The starting design is a 113-residue nanobody against a cupin 2 conserved barrel domain-containing protein from Maritalea. Nothing here is tested at the bench: all structures and all effects on binding are model predictions. Residues are numbered sequentially along each chain, not by an antibody scheme.

Target: MRVKFDDLLEKLPGPATRKWPNGVWFAPAFNSDTLSVQLYTPKTGTYPTPPGVNIIYLAIRGRADVSISGVRHDMQIGDVVPVEADVPHEFVSFTSDFAVYVVFWRSLAQIKKREKAKAEAKRKAEENA

Starting design: QVQLQESGGGLVQPGGSLRLSCAASGTSLEIKETGWYRQAPGKERELVASIDMFNDTDYAESVEGRFTISRDNVKNTLYLQMNSLKPEDTAMYYCRDDFTDSWGQGTQVTVSS

In silico complex, binder last:
């Protein structure tokens, strides 16, 4: 299966909402149990990243500066920027045409940790019933 | 504009089953977390079940093992399969998209003999 950049871009922005008054600037391309790929075209405001999730940014159009733990990095077309779970980062400047694929993913260790936490919570719930 | 429309509620006897649907437009239910909430008369709205971008699910203790949340990404629709229904499950059920903080108008579920 092939997901075309132009088809994703055509969906943006999603409509303005109370939470996102400038619209929704993410379009999902592919989701699985361990990985989600979304097209992101940042405008204004800061989208919070999900806690405990690793990120890979794949720059596909324009350019940006990204701050990772306070250190600025130049991002150009074709660049790959990994960000480990819960590491602070933000796009501090970018061209108006900047577009990036965002890969949200979980490691095997993170999957196992979450499965263990779910099993523990279920066991405790059964003990308290 | 974001719209979430629930359907599938109704009157059912204890032990019965219902399947709720939430059709979404103006947002994709795949972006972050979506879920079902319920509110019984005189009570606070509570989370029933949620599903995230990785299809990872969580359930309220009171419905664990009886309810199943699922999502059809092609139809952009969220489901709640409710089995072994009890009178305590009587409530208005709401679909929520966490990413946009959007709510549906709700569908009534009544479990009564």
């Amino acid at each position: 299966m092939r997901v075309k950049f132009d088809d994703l871009l055509e969906k943006l922005p999603g409509p303005a909402t109370r939470k996102w008054p400038n619209g929704v600037w993410f379009a999902p391309a592919f989701n699985s149990d361990t990985l989600s790929v979304q097209l992101y075209t940042p405008k204004t405001g800061t989208y919070p990243t999900p806690p405990g999730v690793n990120i890979i940014y794949l720059a596909i159009r324009g350019r940006a500066d990204v701050s990772i733990s306070g250190v600025r990095h130049d991002m150009q077309i074709g660049d790959v920027v990994p960000v480990e779970a819960d590491v602070p980062h933000e796009f501090v400047s970018f061209t108006s045409d900047f577009a990036v694929y965002v890969v949200f993913w979980r490691s095997l260790a993170q999957i196992k940790k979450r499965e263990k936490a779910k099993a523990e919570a279920k066991r405790k719930a059964e003990e308290n019933a | 504009q974001v719209q979430l429309q629930e359907s599938g509620g109704g009157l059912v006897q204890p032990g019965g089953s219902l399947r709720l649907s939430c059709a979404a437009s103006g947002t994709s239910l795949e972006i972050k977390e979506t879920g079902w909430y319920r509110q019984a008369p005189g009570k606070e709205r509570e989370l029933v079940a949620s599903i995230d971008m990785f299809n990872d699910t969580d359930y309220a203790e009171s419905v664990e093992g009886r309810f199943t949340i699922s999502r059809d990404n092609v139809k952009n629709t969220l489901y709640l399969q409710m089995n072994s229904l009890k009178p305590e499950d009587t409530a208005m059920y709401y679909c929520r998209d966490d990413f946009t903080d959007s709510w549906g108008q709700g569908t009534q579920v009544t479990v009564s003999s």

In CDR1, the binder's Ser28, Glu30 and Ile31 gather around target Pro28, and its Lys32 lies near the like-charged target Lys19. In CDR2, Phe54 nestles among target residues 33–35, Val53 and 104–106, while Asp56 forms salt bridges with target Arg106, Arg114 and Lys118. In CDR3, Phe99 rests against target Trp20, Val24 and Tyr47. This design is the first template, the best design so far, on which each round's edits are made.

## Round 1

With I31S, F54L, D56Y and D101E, computed binding goes down. The variant cannot be placed reliably, so only the old contacts offer clues. Ser31 and Leu54 supply less hydrophobic surface than the binder residues they replace, and Tyr56 lacks the charge that paired with the target's basic patch. Any of these could contribute.

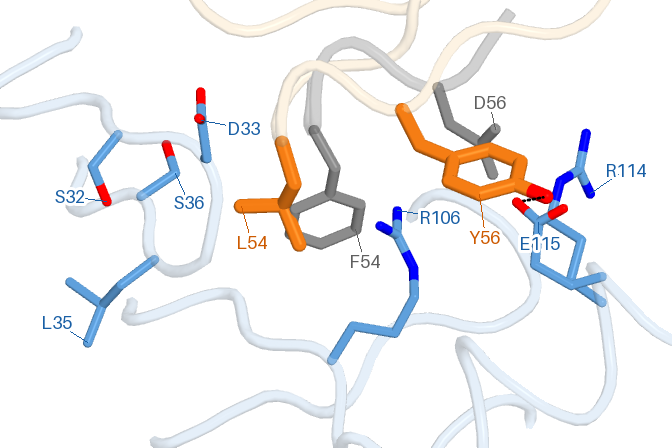
F54L and D56Y near target Leu35, Arg106 and Arg114, with old side chains in gray, new ones in orange and target residues in blue. The close-ups each come from a single predicted structure, whose polar contacts are dashed; the text counts only contacts that most of the models share.

## Round 2

The variant with E30T, I31Y, M53E and N55L is a much poorer predicted binder. Its pose is uncertain. M53E puts a charge where methionine lay against target Ser36 and Phe104, and N55L removes the side chain that hydrogen-bonded to target Asp33. Tyrosine may also be too bulky for the space beside target Pro28.

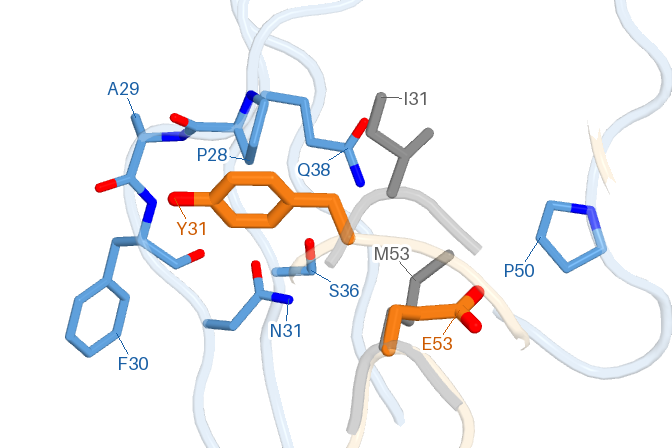
I31Y and M53E, overlaid on the template's pose, near target Pro28, Ser36 and Gln38.

## Round 3

E30L and N55H give a design that is expected to be a stronger binder, and it becomes the template. Leu30 in CDR1 keeps glutamate's contacts with target Pro28 and Asn31, including the backbone hydrogen bond to Asn31. A nonpolar side chain plausibly suits the proline ring better. His55 in CDR2 gives up the bond to target Asp33, instead bonding to the backbone of Asn31 and leaning against Asn31 and Ser32. The share of each edit is unknown.

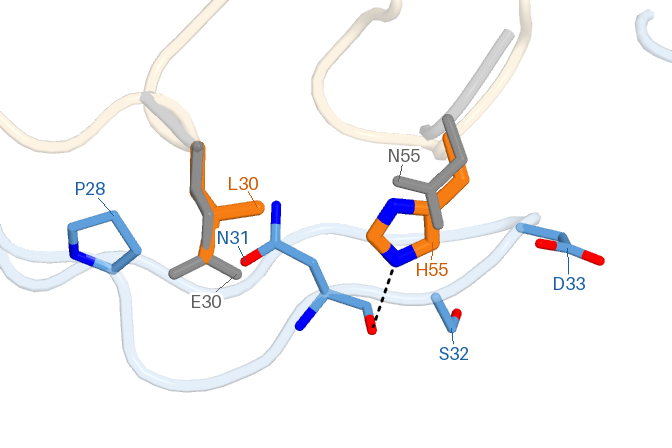
E30L and N55H beside target Pro28, Asn31, Ser32 and Asp33.

## Round 4

Computed binding goes down sharply with S28A, D56I, T57L and D58E. No dependable pose emerges. In the template, the binder's Asp56 and Asp58 both pair with target Arg114, and Asp56 also reaches Arg106 and Lys118. Isoleucine cannot form these salt bridges, a likely cost, although the other edits may add to it.

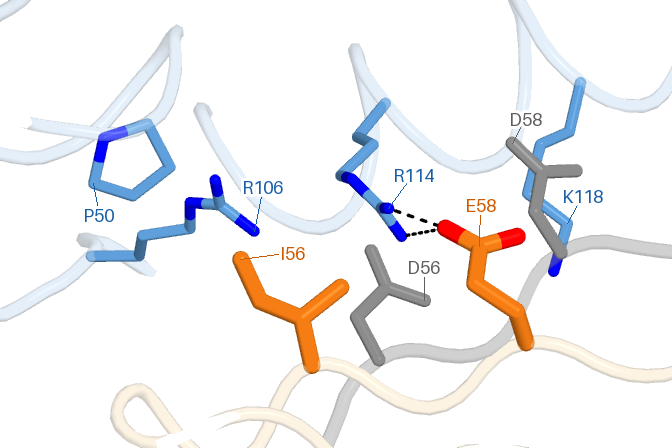
D56I and D58E near target Arg106, Arg114 and Lys118.

## Round 5

F54M with D98S is expected to be a far weaker binder. Methionine replaces the ring that lay against target Leu35 and Phe104, and serine removes a CDR3 charge near target Lys19. The binder's Asp98 bonded to that lysine through its backbone, which serine could also do. With the new pose unresolved, the contacts do not explain a loss this large.

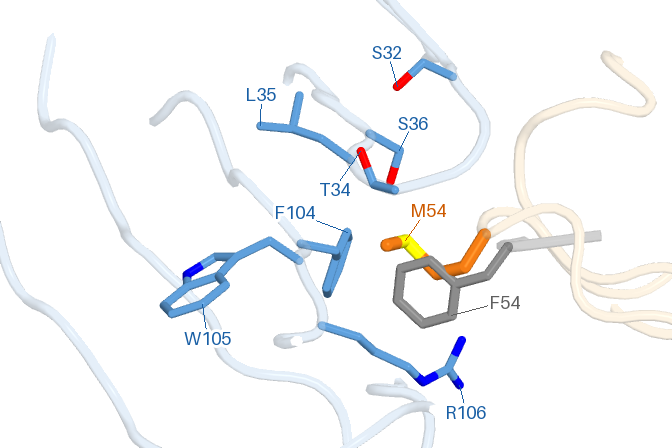
F54M among target Leu35, Phe104, Trp105 and Arg106.

## Round 6

Together, L30Y, F54E, D56E and T100S make a much poorer predicted binder. The model settles on no clear arrangement. F54E is a chemically plausible cause, since it puts a carboxylate into a largely hydrophobic site, close to target Asp33. Tyr30 also brings a larger, more polar side chain to the contact with target Pro28.

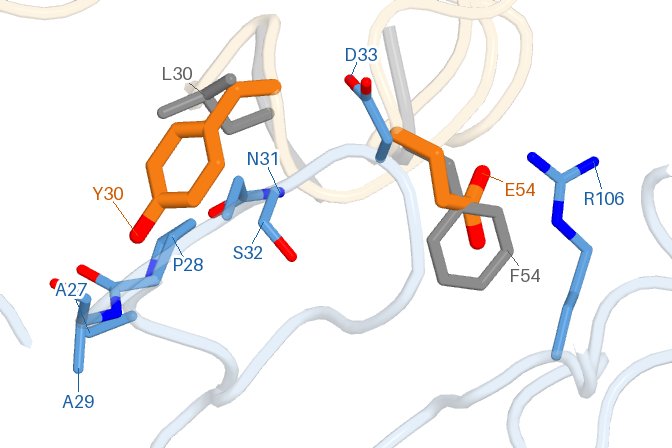
F54E and L30Y, overlaid on the template's pose, near target Pro28, Asp33 and Arg106.

## Round 7

T34S and F54M are introduced, and computed binding goes down. Binder position 34, in CDR1, has no lasting contact with the target as either residue. Met54 touches the same target residues as phenylalanine did, so the site appears to accommodate a flexible hydrophobic chain. Nearby, the binder's His55 gains a hydrogen bond to target Asp33, while Asp56 loses its salt bridge to target Arg106, which may account for some of the drop.

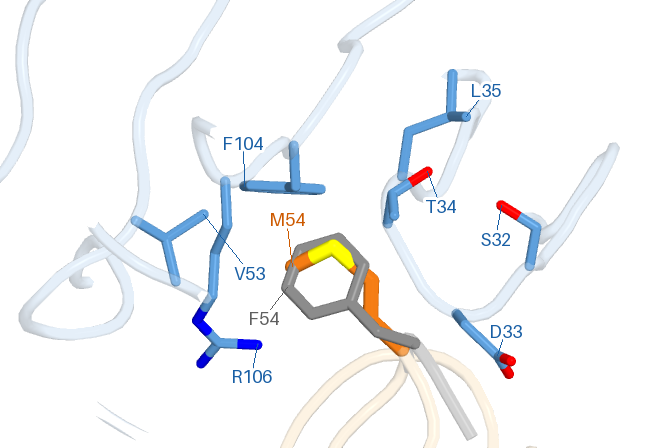
F54M among target Asp33, Leu35, Val53 and Phe104.

## Round 8

The pair D56E and T100D is expected to be a far weaker binder. It has no trustworthy pose. Glu56 keeps the negative charge but carries it one carbon farther out, which may fit poorly among target Arg106, Arg114 and Lys118. Asp100 could equally be responsible, as it adds a charge where CDR3 rested on target Thr17.

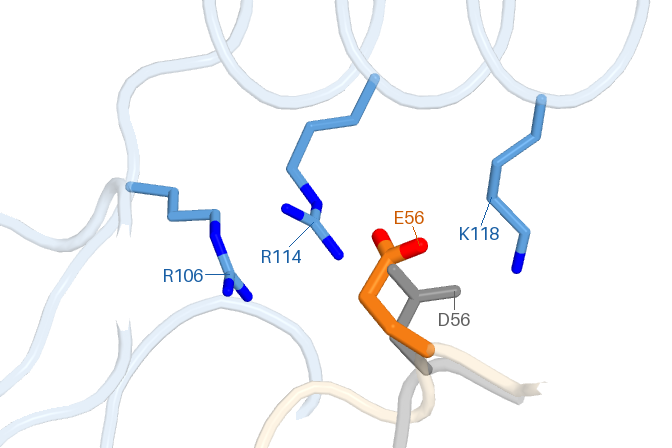
D56E near target Arg106, Arg114 and Lys118.

## Round 9

With L30D, I31V, F54Y and T100W, computed binding goes down steeply. The binding mode is left undefined. The CDR1 edits reduce the nonpolar surface offered to target Phe26 and Pro28. Tyr54 would have to fit a hydroxyl into a close-packed site, and Trp100 is far larger than the threonine that met target Thr17.

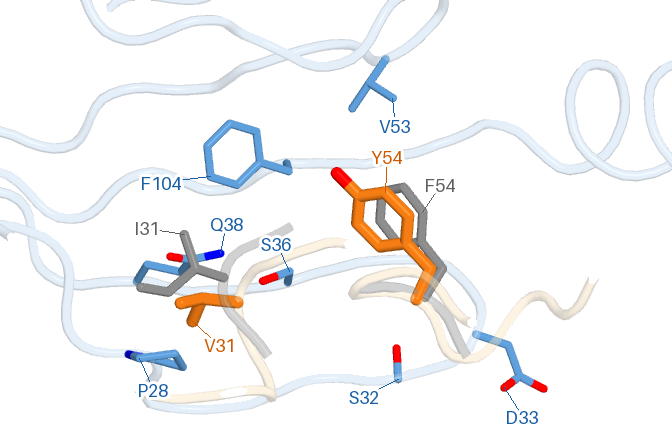
F54Y and I31V, overlaid on the template's pose, near target Pro28, Gln38, Val53 and Phe104.

## Round 10

S28R, K32R, D58N and D98K yield a much poorer predicted binder. No reliable complex is modelled. Together these edits make the binder more positive, probably a poor match for a target that presents Lys19, Arg106, Arg114 and Lys118. D58N also removes the charge that paired with Arg114.

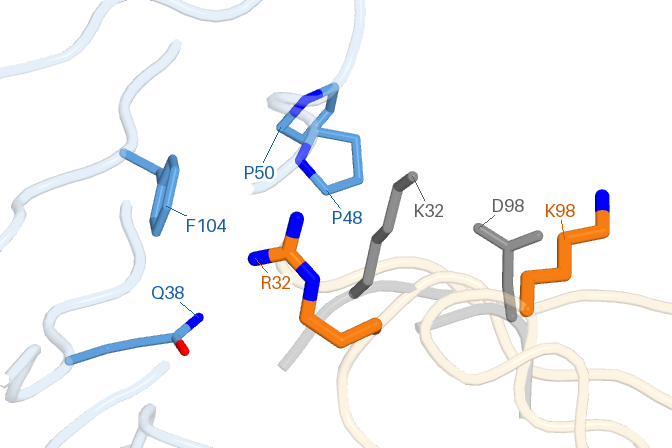
K32R and D98K, overlaid on the template's pose, near target Gln38, Pro48, Pro50 and Phe104.

## Round 11

After G26A, S28F, F99S and D101G, the design is expected to be a far weaker binder. Its placement is doubtful. The binder's Gly26 and Asp101 only grazed the target, whereas Phe99 lay against target Trp20, Val24 and Phe26. Serine cannot cover that hydrophobic patch, making F99S a leading suspect, though the bulk added at binder position 28 may also matter.

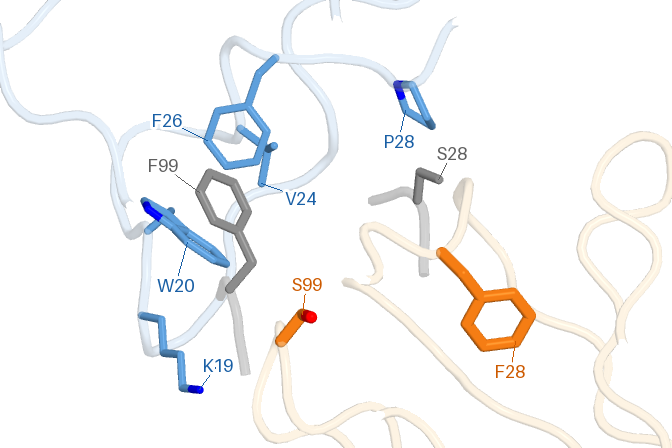
F99S and S28F near target Trp20, Val24, Phe26 and Pro28.

## Round 12

Computed binding goes down a long way with G26P, L30I, D56T and D101S. Here too the pose cannot be trusted. Thr56 has no charge to offer the target's basic patch, and replacing flexible glycine with proline may distort the start of CDR1.

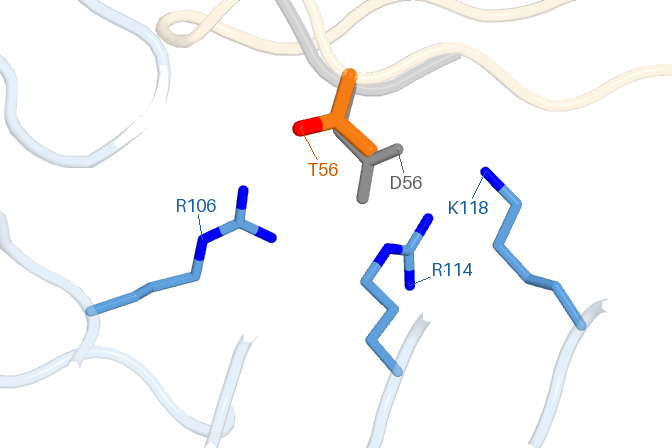
D56T, overlaid on the template's pose, near target Arg106, Arg114 and Lys118.

## Round 13

The design with K32L, T34S, F54M and H55N is a much better predicted binder, and it becomes the template. The binder's Lys32 only brushed target Pro48, but Leu32 lies against Pro48, Thr49 and Pro50, a loop whose proline rings suit a nonpolar partner. Met54 keeps most of phenylalanine's contacts, and the restored Asn55 hydrogen-bonds to target Asn31 and Asp33. Elsewhere in the binder, Phe99 gains contact with target Pro48, Leu30 shifts its backbone bond from target Asn31 to Gln38, and Asp56 lets go of target Arg106.

T34S and F54M without the other two edits lowered computed binding in round 7. The gain therefore appears to depend on K32L, H55N or both, with the new leucine contacts offering the most direct explanation.

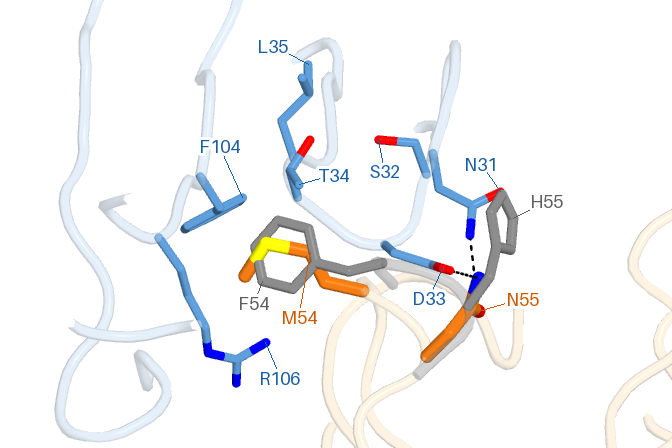
F54M and H55N near target Asn31, Asp33, Leu35 and Phe104.

## Round 14

G26Y, L30S, I31T and D56Q produce a design expected to be a far weaker binder. The binder's Tyr26 makes new contacts with target Lys11, Gly14, Pro15 and Val24, including hydrogen bonds to the target backbone. However, Ser30 and Thr31 no longer rest on target Pro28, and Gln56 trades the salt bridges with target Arg114 and Lys118 for a bond to the backbone of Asp33. The binder's Val2, Ser28 and Leu32 also lose contacts. The additions at the edge apparently cannot repay the losses across the interface.

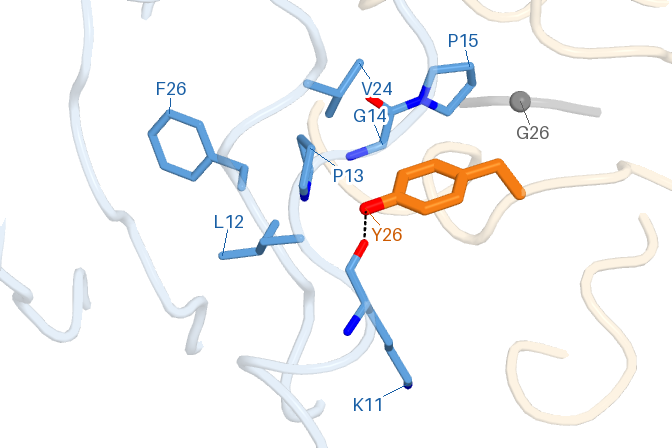
G26Y beside target Lys11, Gly14, Pro15 and Val24.

## Round 15

With D52E, N55D, T57Y and F99L, computed binding goes down markedly. The binder's Glu52 pairs with target Arg114 as well as Arg106, and Tyr57 makes a backbone bond to target Lys118. Against this, Asp55 loses asparagine's hydrogen bonds and sets a negative charge near target Asp33. The smaller Leu99 still meets target Trp20 and Phe26 but no longer Val24 or Pro48. Extra salt bridges seem not to compensate for these losses.

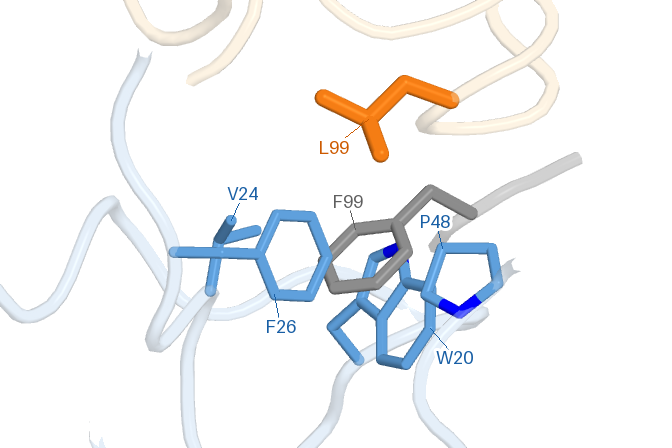
F99L near target Trp20, Val24, Phe26 and Pro48.

## Round 16

L32F and M54F give a much poorer predicted binder. Phe54 regains contact with target Asp33, and the binder's Asp56 again pairs with target Arg106. Phe32 keeps target Pro50 but leaves Pro48 and Thr49 for Tyr47 and Phe104, while the binder's Phe99 also loses Pro48. Since phenylalanine at position 54 served earlier templates, the likelier cause is a ring at position 32 that disturbs the fit around Pro48, though neither edit is tested alone.

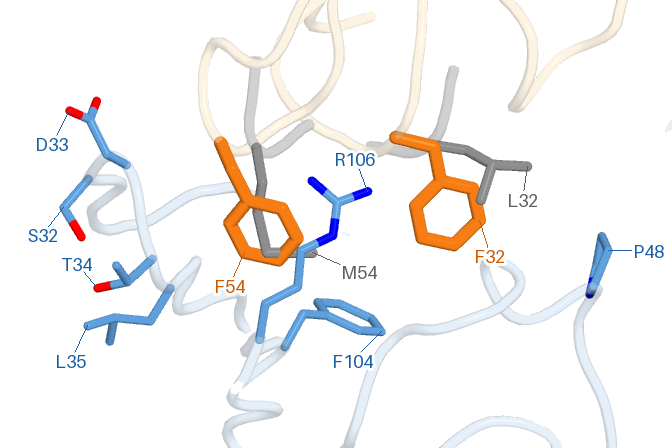
M54F and L32F near target Asp33, Leu35, Pro48 and Phe104.

## Round 17

The variant with I31D and F99M is expected to be a far weaker binder. The model cannot position it with confidence. Asp31 brings a charge to the nonpolar surface of target Phe26 and Pro28, and Met99 removes the aromatic ring that met target Trp20 and Phe26. Both edits plausibly weaken the same hydrophobic region.

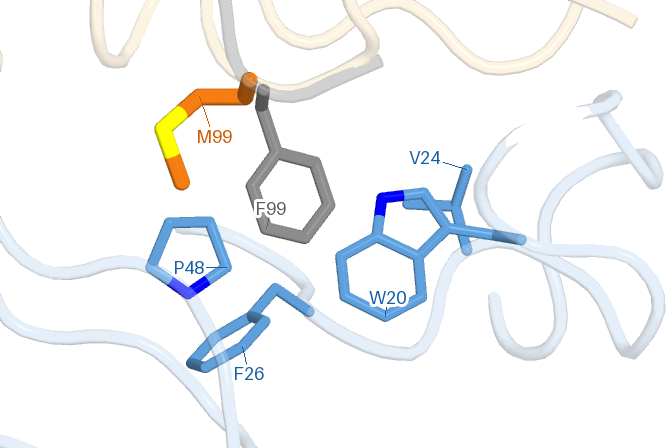
F99M, overlaid on the template's pose, near target Trp20, Val24, Phe26 and Pro48.

## The final design

The best design is that of round 13, which differs from the start by E30L, K32L, T34S and F54M. It is expected to be a much stronger binder than the starting design, and its modelled interface is moderately confident.

Final design: QVQLQESGGGLVQPGGSLRLSCAASGTSLLILESGWYRQAPGKERELVASIDMMNDTDYAESVEGRFTISRDNVKNTLYLQMNSLKPEDTAMYYCRDDFTDSWGQGTQVTVSS

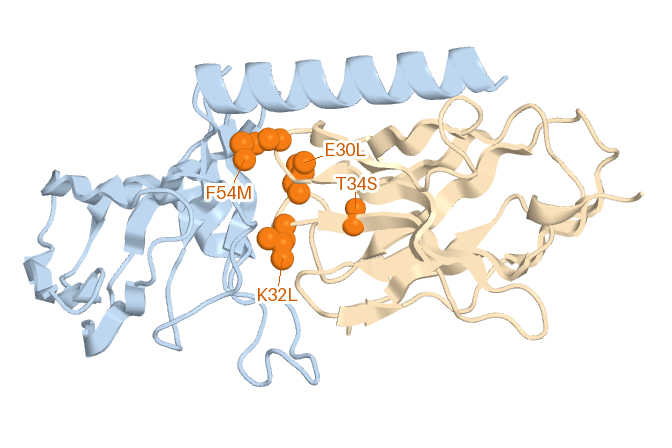
The final complex, with the target in pale blue, the binder in pale orange and side chains that differ from the start as orange spheres.

## What the target wants

The predictions favor aliphatic side chains in CDR1: Leu30 and Ile31 against target Pro28, with Ile31 also covering Phe26, and Leu32 against the target's Pro48–Pro50 loop. In CDR3 they favor Phe99, whose ring spans target Trp20, Val24, Phe26 and Pro48.

In CDR2, they favor hydrophobic residues at positions 53 and 54, next to target Phe104. Both methionine and phenylalanine fit at 54, and methionine is not shown to be an improvement in itself. Position 55 suits a neutral hydrogen-bonding residue, such as asparagine, facing target Asn31 and Asp33. Asp56 faces target Arg114 and Lys118, supported by Asp52 at target Arg106. Every variant that replaces Asp56, even with glutamate, is a poorer predicted binder.

The predictions disfavor charged or small polar residues at the hydrophobic positions, a bulky ring at 32, loss of the ring at 99, an acid at 55 and added positive charge near the target's basic residues. Every round changes several residues at once, so these preferences are inferences from combined edits.